The target is the Plasmid stabilization system protein from Hyphomicrobiales.

Target sequence: MKKVVYSKSSVKLLRRLAANDAKRIVSKVEQYASDPKSLGNNVKPLTGSPYIRLRVGDWRVIMDDQGVVLDIIKIGSRGSVYE

Starting binder sequence: GFEADYPGGVNISVSVRRSARGADILLFVVKEDDPDRARIYFAVMFFPKAQASKENIRRRVEAQARRGLRALNVPGLGDVKVDLQ

The two are predicted to dock like this:
Amino acid sequence: MKKVVYSKSSVKLLRRLAANDAKRIVSKVEQYASDPKSLGNNVKPLTGSPYIRLRVGDWRVIMDDQGVVLDIIKIGSRGSVYE
Amino acid sequence: GFEADYPGGVNISVSVRRSARGADILLFVVKEDDPDRARIYFAVMFFPKAQASKENIRRRVEAQARRGLRALNVPGLGDVKVDLQ
Repeated sequence: MKKVVYSKSSVKLLRRLAANDAKRIVSKVEQYASDPKSLGNNVKPLTGSPYIRLRVGDWRVIMDDQGVVLDIIKIGSRGSVYE
Repeated sequence: GFEADYPGGVNISVSVRRSARGADILLFVVKEDDPDRARIYFAVMFFPKAQASKENIRRRVEAQARRGLRALNVPGLGDVKVDLQ
């Protein structure tokens, strides 16, 4: 299982979310950390960067998968995460 | 709710949402490793109305927060207190 590290902005967002949304996001991030292939089409690389995007319902998680470490760069809604 | 900073770059936050069914709790234990990154311990808890007293919730949340500190390998904070509103 990869070691998951969150950016401070990601933690701040998670604290503002409804409990079910926060639970789903954290659960899917941990699922990726344990078995990236299990998430299928919810995981896509971001062209032109080392980052990948994880989709969790209406939420998007931008991640840097460094192998042993998984950096969570940004969490946001589908319309705002790329801004 | 409750939020406090602790020595060693630790922050603990608790959100409590009450309803006719009881109380929903969202707990974060956050350890800052550097200015831009943190590790987290995250728990969602539910207390049925009969078990949703302020004191019971506080005791259970404190126990869970201590588990989070151990999981994040944060020494010296084994007696953390949480003051729920």

Every structure and binding effect described here is a computer prediction, not a measurement.

## Mutant 1: p.Ala38Phe

With p.Ala38Phe, on binder strand 4, predicted affinity rises sharply over the starting design. Both residues form a backbone hydrogen bond with target Tyr6, but phenylalanine also lies against target Tyr6, Ser7, Lys8 and Val11. The added packing seems to outweigh the loss of binder Glu32's salt bridge to target Lys8. This mutant becomes the baseline, the best design so far, on which the next is built.

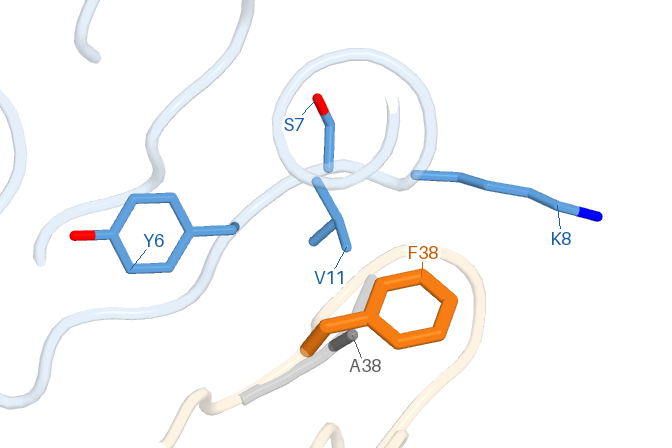
The p.Ala38Phe site, with the old side chain in gray, the new one in orange, and target Tyr6, Ser7, Lys8 and Val11 in blue. The close-ups each come from a single predicted structure, whose polar contacts are dashed; the text goes by what most predictions agree on, which may be fewer bonds.

## Mutant 2: p.Phe28His

On strand 3, p.Phe28His is predicted to destabilize the complex severely. Binder Phe28 rests against target Leu14 and Arg15, and a more polar ring may suit that spot poorly. The mutant cannot be placed reliably on the target, however, so histidine's contacts are unknown. The baseline stands.

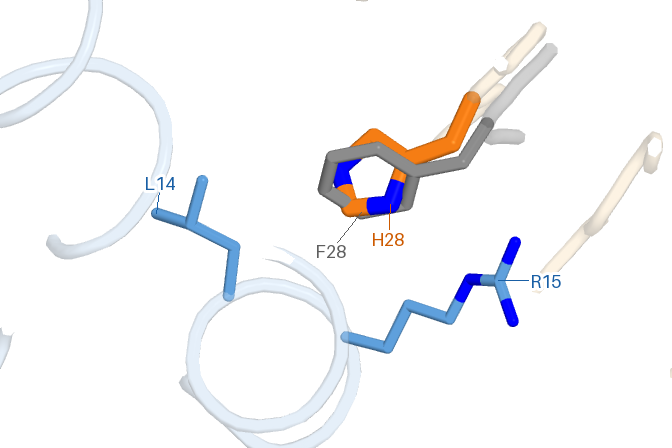
The p.Phe28His site beside target Leu14 and Arg15.

## Mutant 3: p.Asn11Asp/p.Ile40Val

Combining p.Asn11Asp/p.Ile40Val, on strands 2 and 4, makes predicted affinity fall. Binder position 11 trades a hydrogen bond with target Arg15 for a salt bridge, but binder Glu3 and Ser13 lose their hold on that arginine. Binder Val40 still meets target Tyr6, with one carbon fewer than isoleucine. Either mutation could be responsible, and neither is kept.

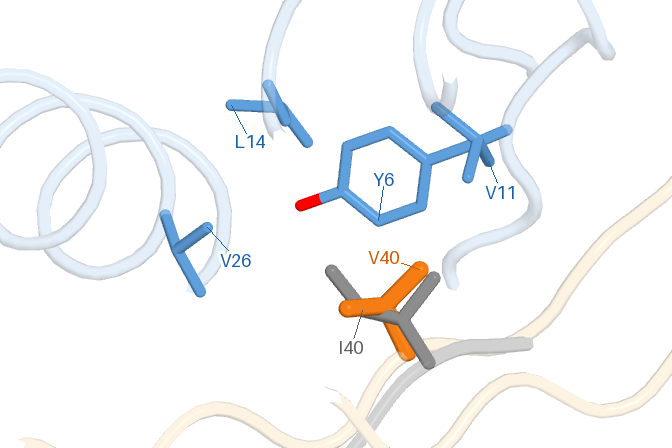
The p.Ile40Val site among target Tyr6, Val11, Leu14 and Val26.

## Mutant 4: p.Ser13Asn

The strand 2 mutation p.Ser13Asn leaves predicted affinity about the same. Asparagine stays in contact with target Arg15 but lacks serine's hydrogen bond to it, while binder Phe42 gains contact with target Val26. The changes may offset each other, or both may be minor. The baseline keeps Ser13.

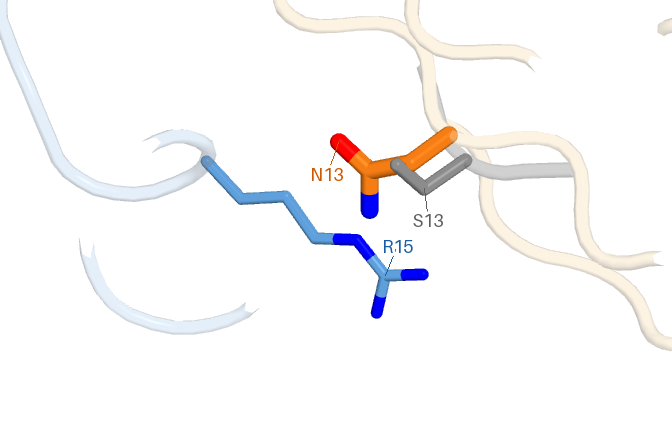
The p.Ser13Asn site next to target Arg15.

## Mutant 5: p.Asp33Val

With p.Asp33Val on strand 3, predicted affinity increases. Aspartate forms a salt bridge with target Lys3, whereas valine only grazes target Val5, and binder Phe38 loses its packing against target Tyr6. These contacts do not explain the gain, though valine's preference for strands might. Val33 joins the baseline.

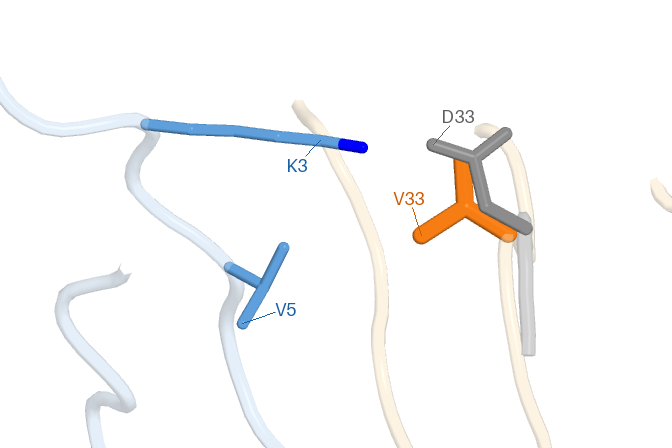
The p.Asp33Val site with target Lys3 and Val5.

## Mutant 6: p.Asp36Glu

Lengthening an acidic loop residue with p.Asp36Glu has little effect on predicted affinity. Aspartate hydrogen-bonds to the backbone of target Lys8, while glutamate merely brushes target Tyr6, Ser7 and Lys8. Elsewhere, binder Val44 gains contact with target Lys23. The hydrogen bond appears dispensable, but the baseline retains Asp36.

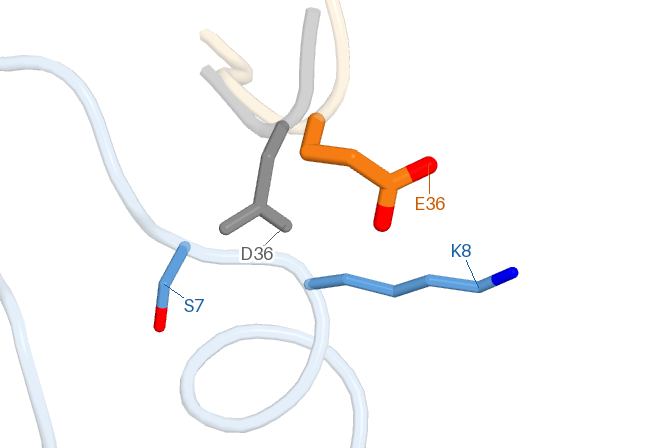
The p.Asp36Glu site near target Ser7 and Lys8.

## Mutant 7: p.Glu3Pro

After p.Glu3Pro on strand 1, predicted affinity holds steady. Glutamate's salt bridge with target Arg15 disappears, and proline makes no lasting contact with the target. That ion pair probably contributes little, as is common when water competes for the charges. The mutation is not carried forward.

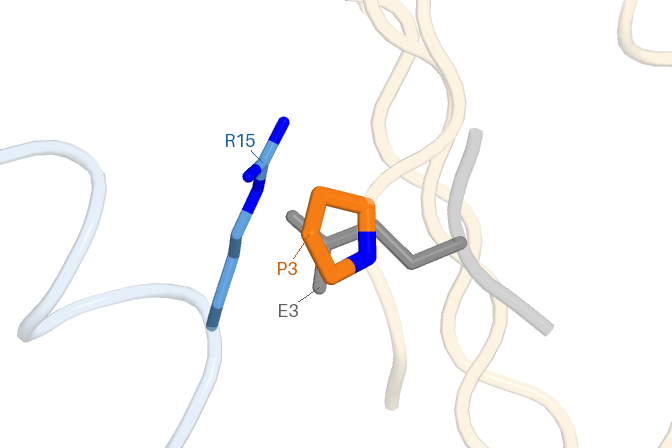
The p.Glu3Pro site with target Arg15.

## Mutant 8: p.Phe42Leu

On strand 4, p.Phe42Leu is predicted to stabilize the complex. Leucine touches the same target helix residues as phenylalanine, Ala22 and Lys23. Around it, binder Leu26 now reaches target Ala19 and binder Val44 reaches target Lys23, although binder Ser13 loses its hydrogen bond to target Arg15. The smaller side chain may let the sheet settle more snugly against the helix. This is the new baseline.

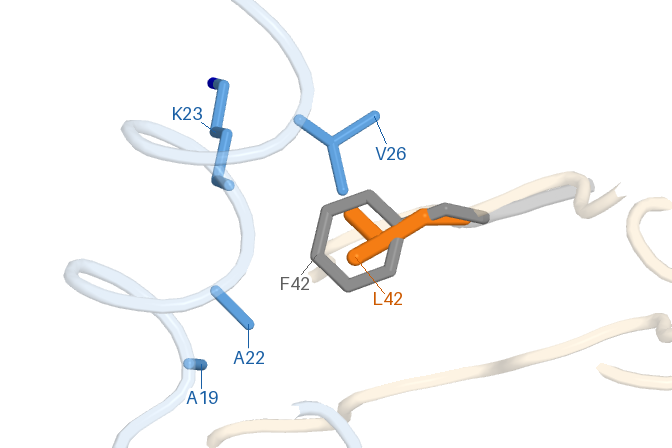
The p.Phe42Leu site facing target Ala19, Ala22, Lys23 and Val26.

## Mutant 9: p.Phe28Val/p.Arg39Val

When p.Phe28Val/p.Arg39Val puts valines on strands 3 and 4, predicted affinity rises. Binder position 28 gives up target Leu14 but stays against target Arg15. Binder position 39 only skims target Lys3, Val4 and Val5, both before and after.

The new contacts lie elsewhere: binder Arg17 hydrogen-bonds to the backbone of target Arg16 and leans on target Ala18, and binder Leu26 meets target Arg15. Removing the ring may make room for them, and both valines suit a strand, but the two effects cannot be separated. Both mutations enter the baseline.

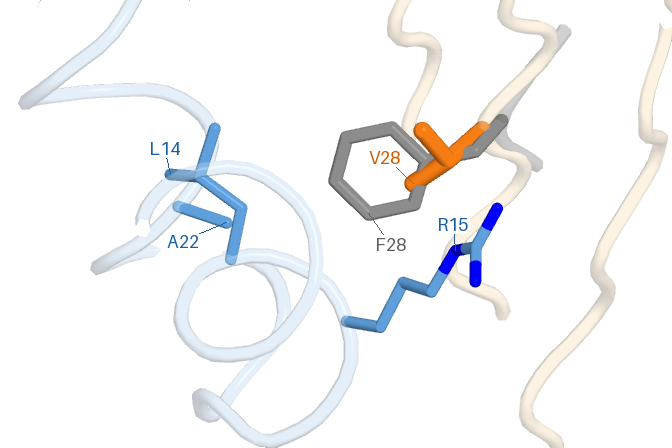
The p.Phe28Val site with target Leu14, Arg15 and Ala22.

## Mutant 10: p.Ile25Val

Trimming a strand 3 side chain with p.Ile25Val leaves predicted affinity essentially unchanged. Either residue makes only glancing contact with target Ala19, so the missing carbon probably has little role at the interface. Ile25 stays in the baseline.

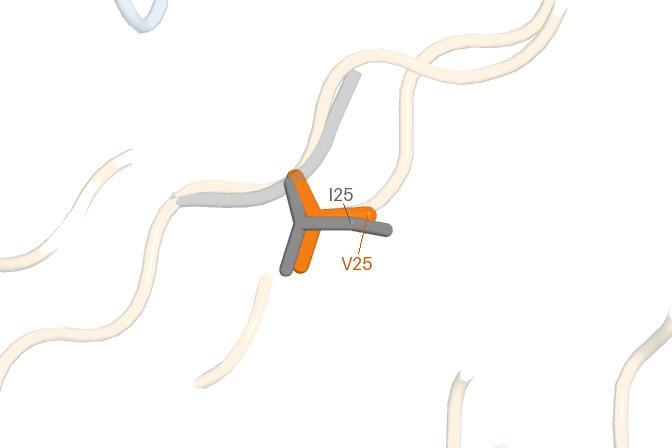
The p.Ile25Val site, with no target residue near enough to be drawn.

## Mutant 11: p.Val44Gln

The mutation p.Val44Gln, on strand 4, is predicted to be about neutral. Glutamine sits against target Ala19 and Lys23 just as valine does. Its methylene groups may supply similar packing, which suggests that this position tolerates some polarity. The baseline is unchanged.

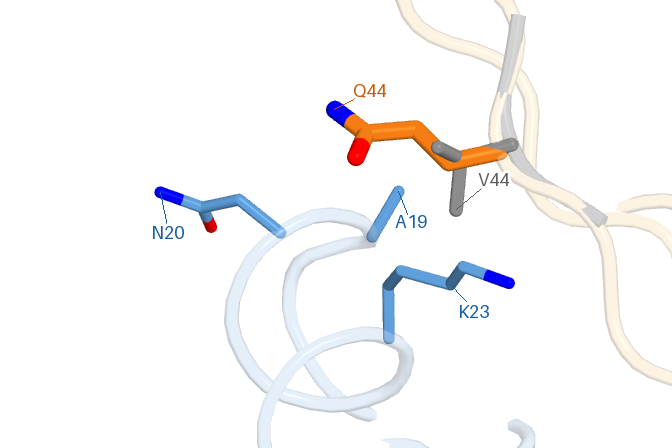
The p.Val44Gln site beside target Ala19, Asn20 and Lys23.

## Mutant 12: p.Val28Ser/p.Leu42Tyr

With p.Val28Ser/p.Leu42Tyr, on strands 3 and 4, predicted affinity decreases. Serine replaces valine's packing against target Arg15 with a hydrogen bond. Tyrosine reaches target Leu14 and Val26, where leucine meets Ala22 and Lys23. Despite some new contacts elsewhere, binder Leu26 comes away from target Arg15, Ala19 and Ala22. The bulky ring may prop the sheet off the helix, though serine's polarity could also contribute. Both mutations are dropped.

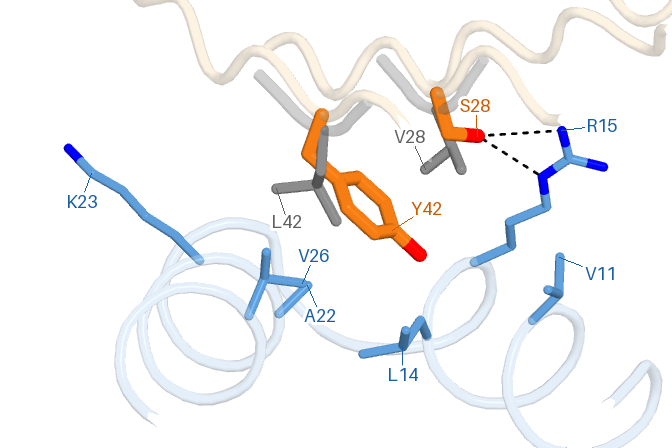
The p.Val28Ser/p.Leu42Tyr sites with target Val11, Leu14, Arg15, Ala22, Lys23 and Val26.

## Mutant 13: p.Asp36Gly/p.Arg37Gln

Where the loop enters strand 4, p.Asp36Gly/p.Arg37Gln hardly moves predicted affinity. Glycine loses aspartate's packing against target Ser7 and its hydrogen bond to the backbone of target Lys8. Glutamine preserves arginine's contact with target Val5 and turns the salt bridge with target Asp71 into a hydrogen bond. These charges seem expendable, at least when removed together. Neither mutation is adopted.

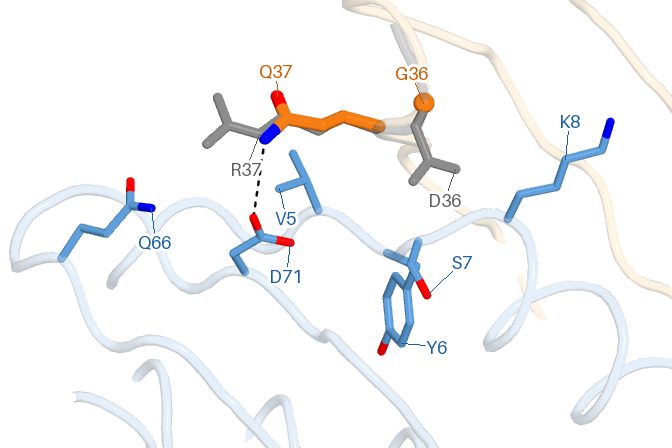
The p.Asp36Gly/p.Arg37Gln sites with target Val5 through Lys8, Gln66 and Asp71.

## Mutant 14: p.Arg17Gln

On strand 2, p.Arg17Gln keeps predicted affinity level with the baseline. Arginine's hydrogen bond to the backbone of target Arg16 goes, and its contact with target Ala18 fades to a light touch. Those interactions may be worth less than they look, perhaps because holding a long, flexible side chain still has a cost. The binder keeps Arg17.

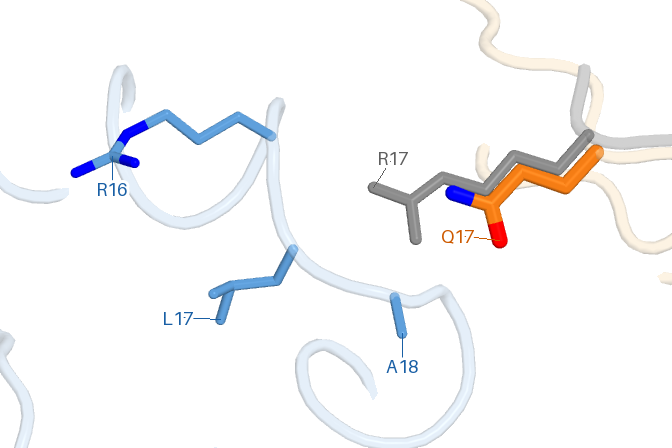
The p.Arg17Gln site near target Arg16, Leu17 and Ala18.

## Mutant 15: p.Phe38Leu

Replacing the strand 4 ring through p.Phe38Leu makes no clear difference to predicted affinity. Leucine retains the backbone hydrogen bond with target Tyr6 and the contacts with target Lys8 and Val11, but not Ser7. Binder Glu32 regains its salt bridge to target Lys8, and binder Arg37 hydrogen-bonds to target Gln66. The site appears to need hydrophobic bulk beyond alanine, aromatic or not. Phe38 remains in the baseline.

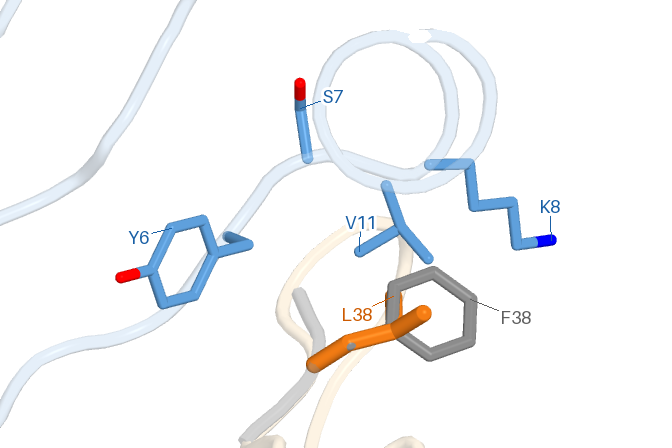
The p.Phe38Leu site against target Tyr6, Ser7, Lys8 and Val11.

## Mutant 16: p.Leu42Phe

When p.Leu42Phe restores the original strand 4 residue, predicted affinity falls steeply. Phenylalanine adds target Val26 to leucine's contacts with Ala22 and Lys23. However, binder Leu26 loses target Arg15 and Ala19, and binder Arg17 loses its hydrogen bond to the backbone of target Arg16.

As with tyrosine, the ring seems to gain contact at its neighbors' expense. The effect is larger than that of the opposite swap in mutant 8, possibly because the binder now carries Val28 and Val39. The baseline keeps Leu42.

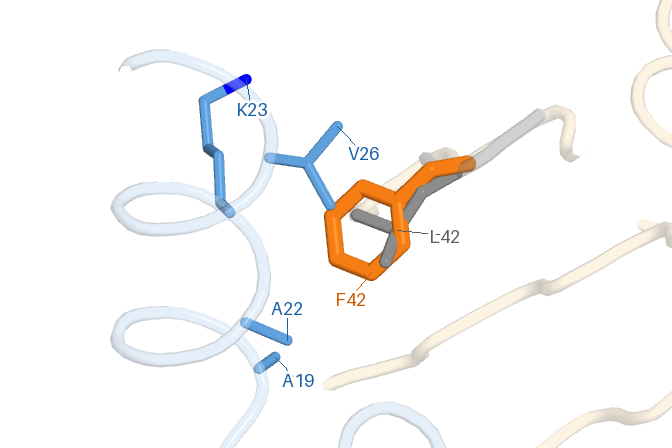
The p.Leu42Phe site facing target Ala19, Ala22, Lys23 and Val26.

## Mutant 17: p.Val30Ser

The strand 3 mutation p.Val30Ser is predicted to stabilize the complex. Valine rests on target Val11, whereas serine hydrogen-bonds to target Arg15. With no other contacts changing, a small polar partner for the arginine appears more useful here than the hydrophobic contact it replaces. Ser30 is added to the baseline.

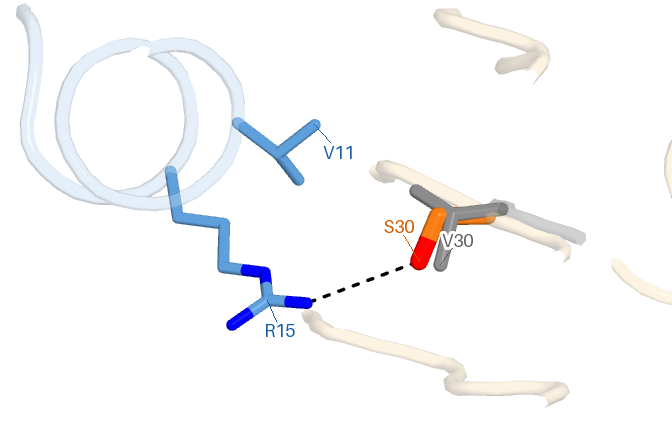
The p.Val30Ser site with target Val11 and Arg15.

## Mutant 18: p.Leu26Trp

With p.Leu26Trp, also on strand 3, predicted affinity decreases sharply. Leucine fits against target Arg15, Ala19 and Ala22. Tryptophan keeps the packing only at Ala19, while adding a hydrogen bond to the Arg15 backbone. Binder Ser15 and Arg17 lose their hydrogen bonds to the target backbone, and Arg17 also leaves target Ala18. The indole is probably too large for such a close approach, and the mutation is set aside.

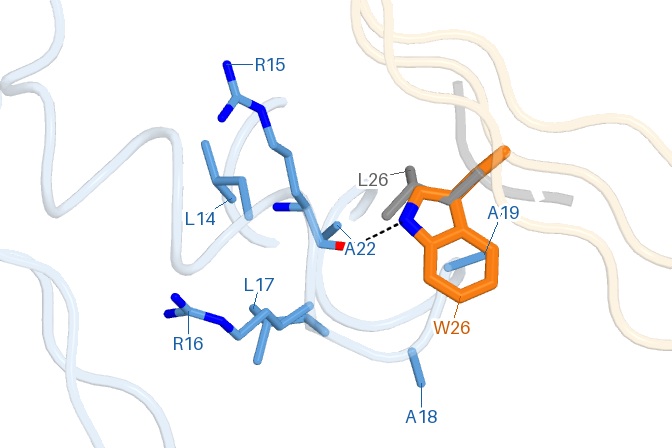
The p.Leu26Trp site with target Leu14 through Ala19 and Ala22.

## What this target wants from a binder

The best design overall is mutant 17, whose predicted affinity is far above that of the start and whose interface is modelled with confidence. It carries p.Phe28Val/p.Val30Ser/p.Asp33Val/p.Ala38Phe/p.Arg39Val/p.Phe42Leu.

Final binder sequence: GFEADYPGGVNISVSVRRSARGADILLVVSKEVDPDRFVIYLAVMFFPKAQASKENIRRRVEAQARRGLRALNVPGLGDVKVDLQ

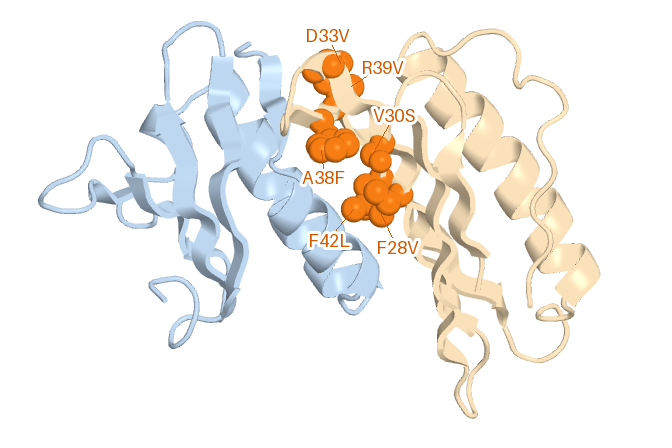
The whole final complex, with the target in pale blue, the binder in pale orange, and side chains that differ from the start as orange spheres.

The predictions favor a sizable hydrophobic residue, phenylalanine or leucine, at binder position 38. There the backbone pairs with target Tyr6 and the side chain covers target Lys8 and Val11, while binder Ile40 rests against Tyr6 nearby. Facing target Ala19, Ala22 and Lys23, they favor medium-sized aliphatic side chains, with leucine at binder positions 26 and 42.

Around target Arg15, the preferred arrangement mixes nonpolar contact from binder position 28 with a hydrogen bond from serine at 30. Valine at binder positions 28 and 39 is supported only as a pair, and valine is favored over aspartate at 33 for reasons the contacts leave unclear. Binder positions 3, 13, 17, 25, 36, 37 and 44 tolerate the substitutions tried, even when a salt bridge or hydrogen bond is lost.

The predictions disfavor alanine at binder position 38, histidine and possibly other polar residues at 28, and aromatic rings at 26 or 42, where extra bulk appears to cost the surrounding sheet its close fit to the target.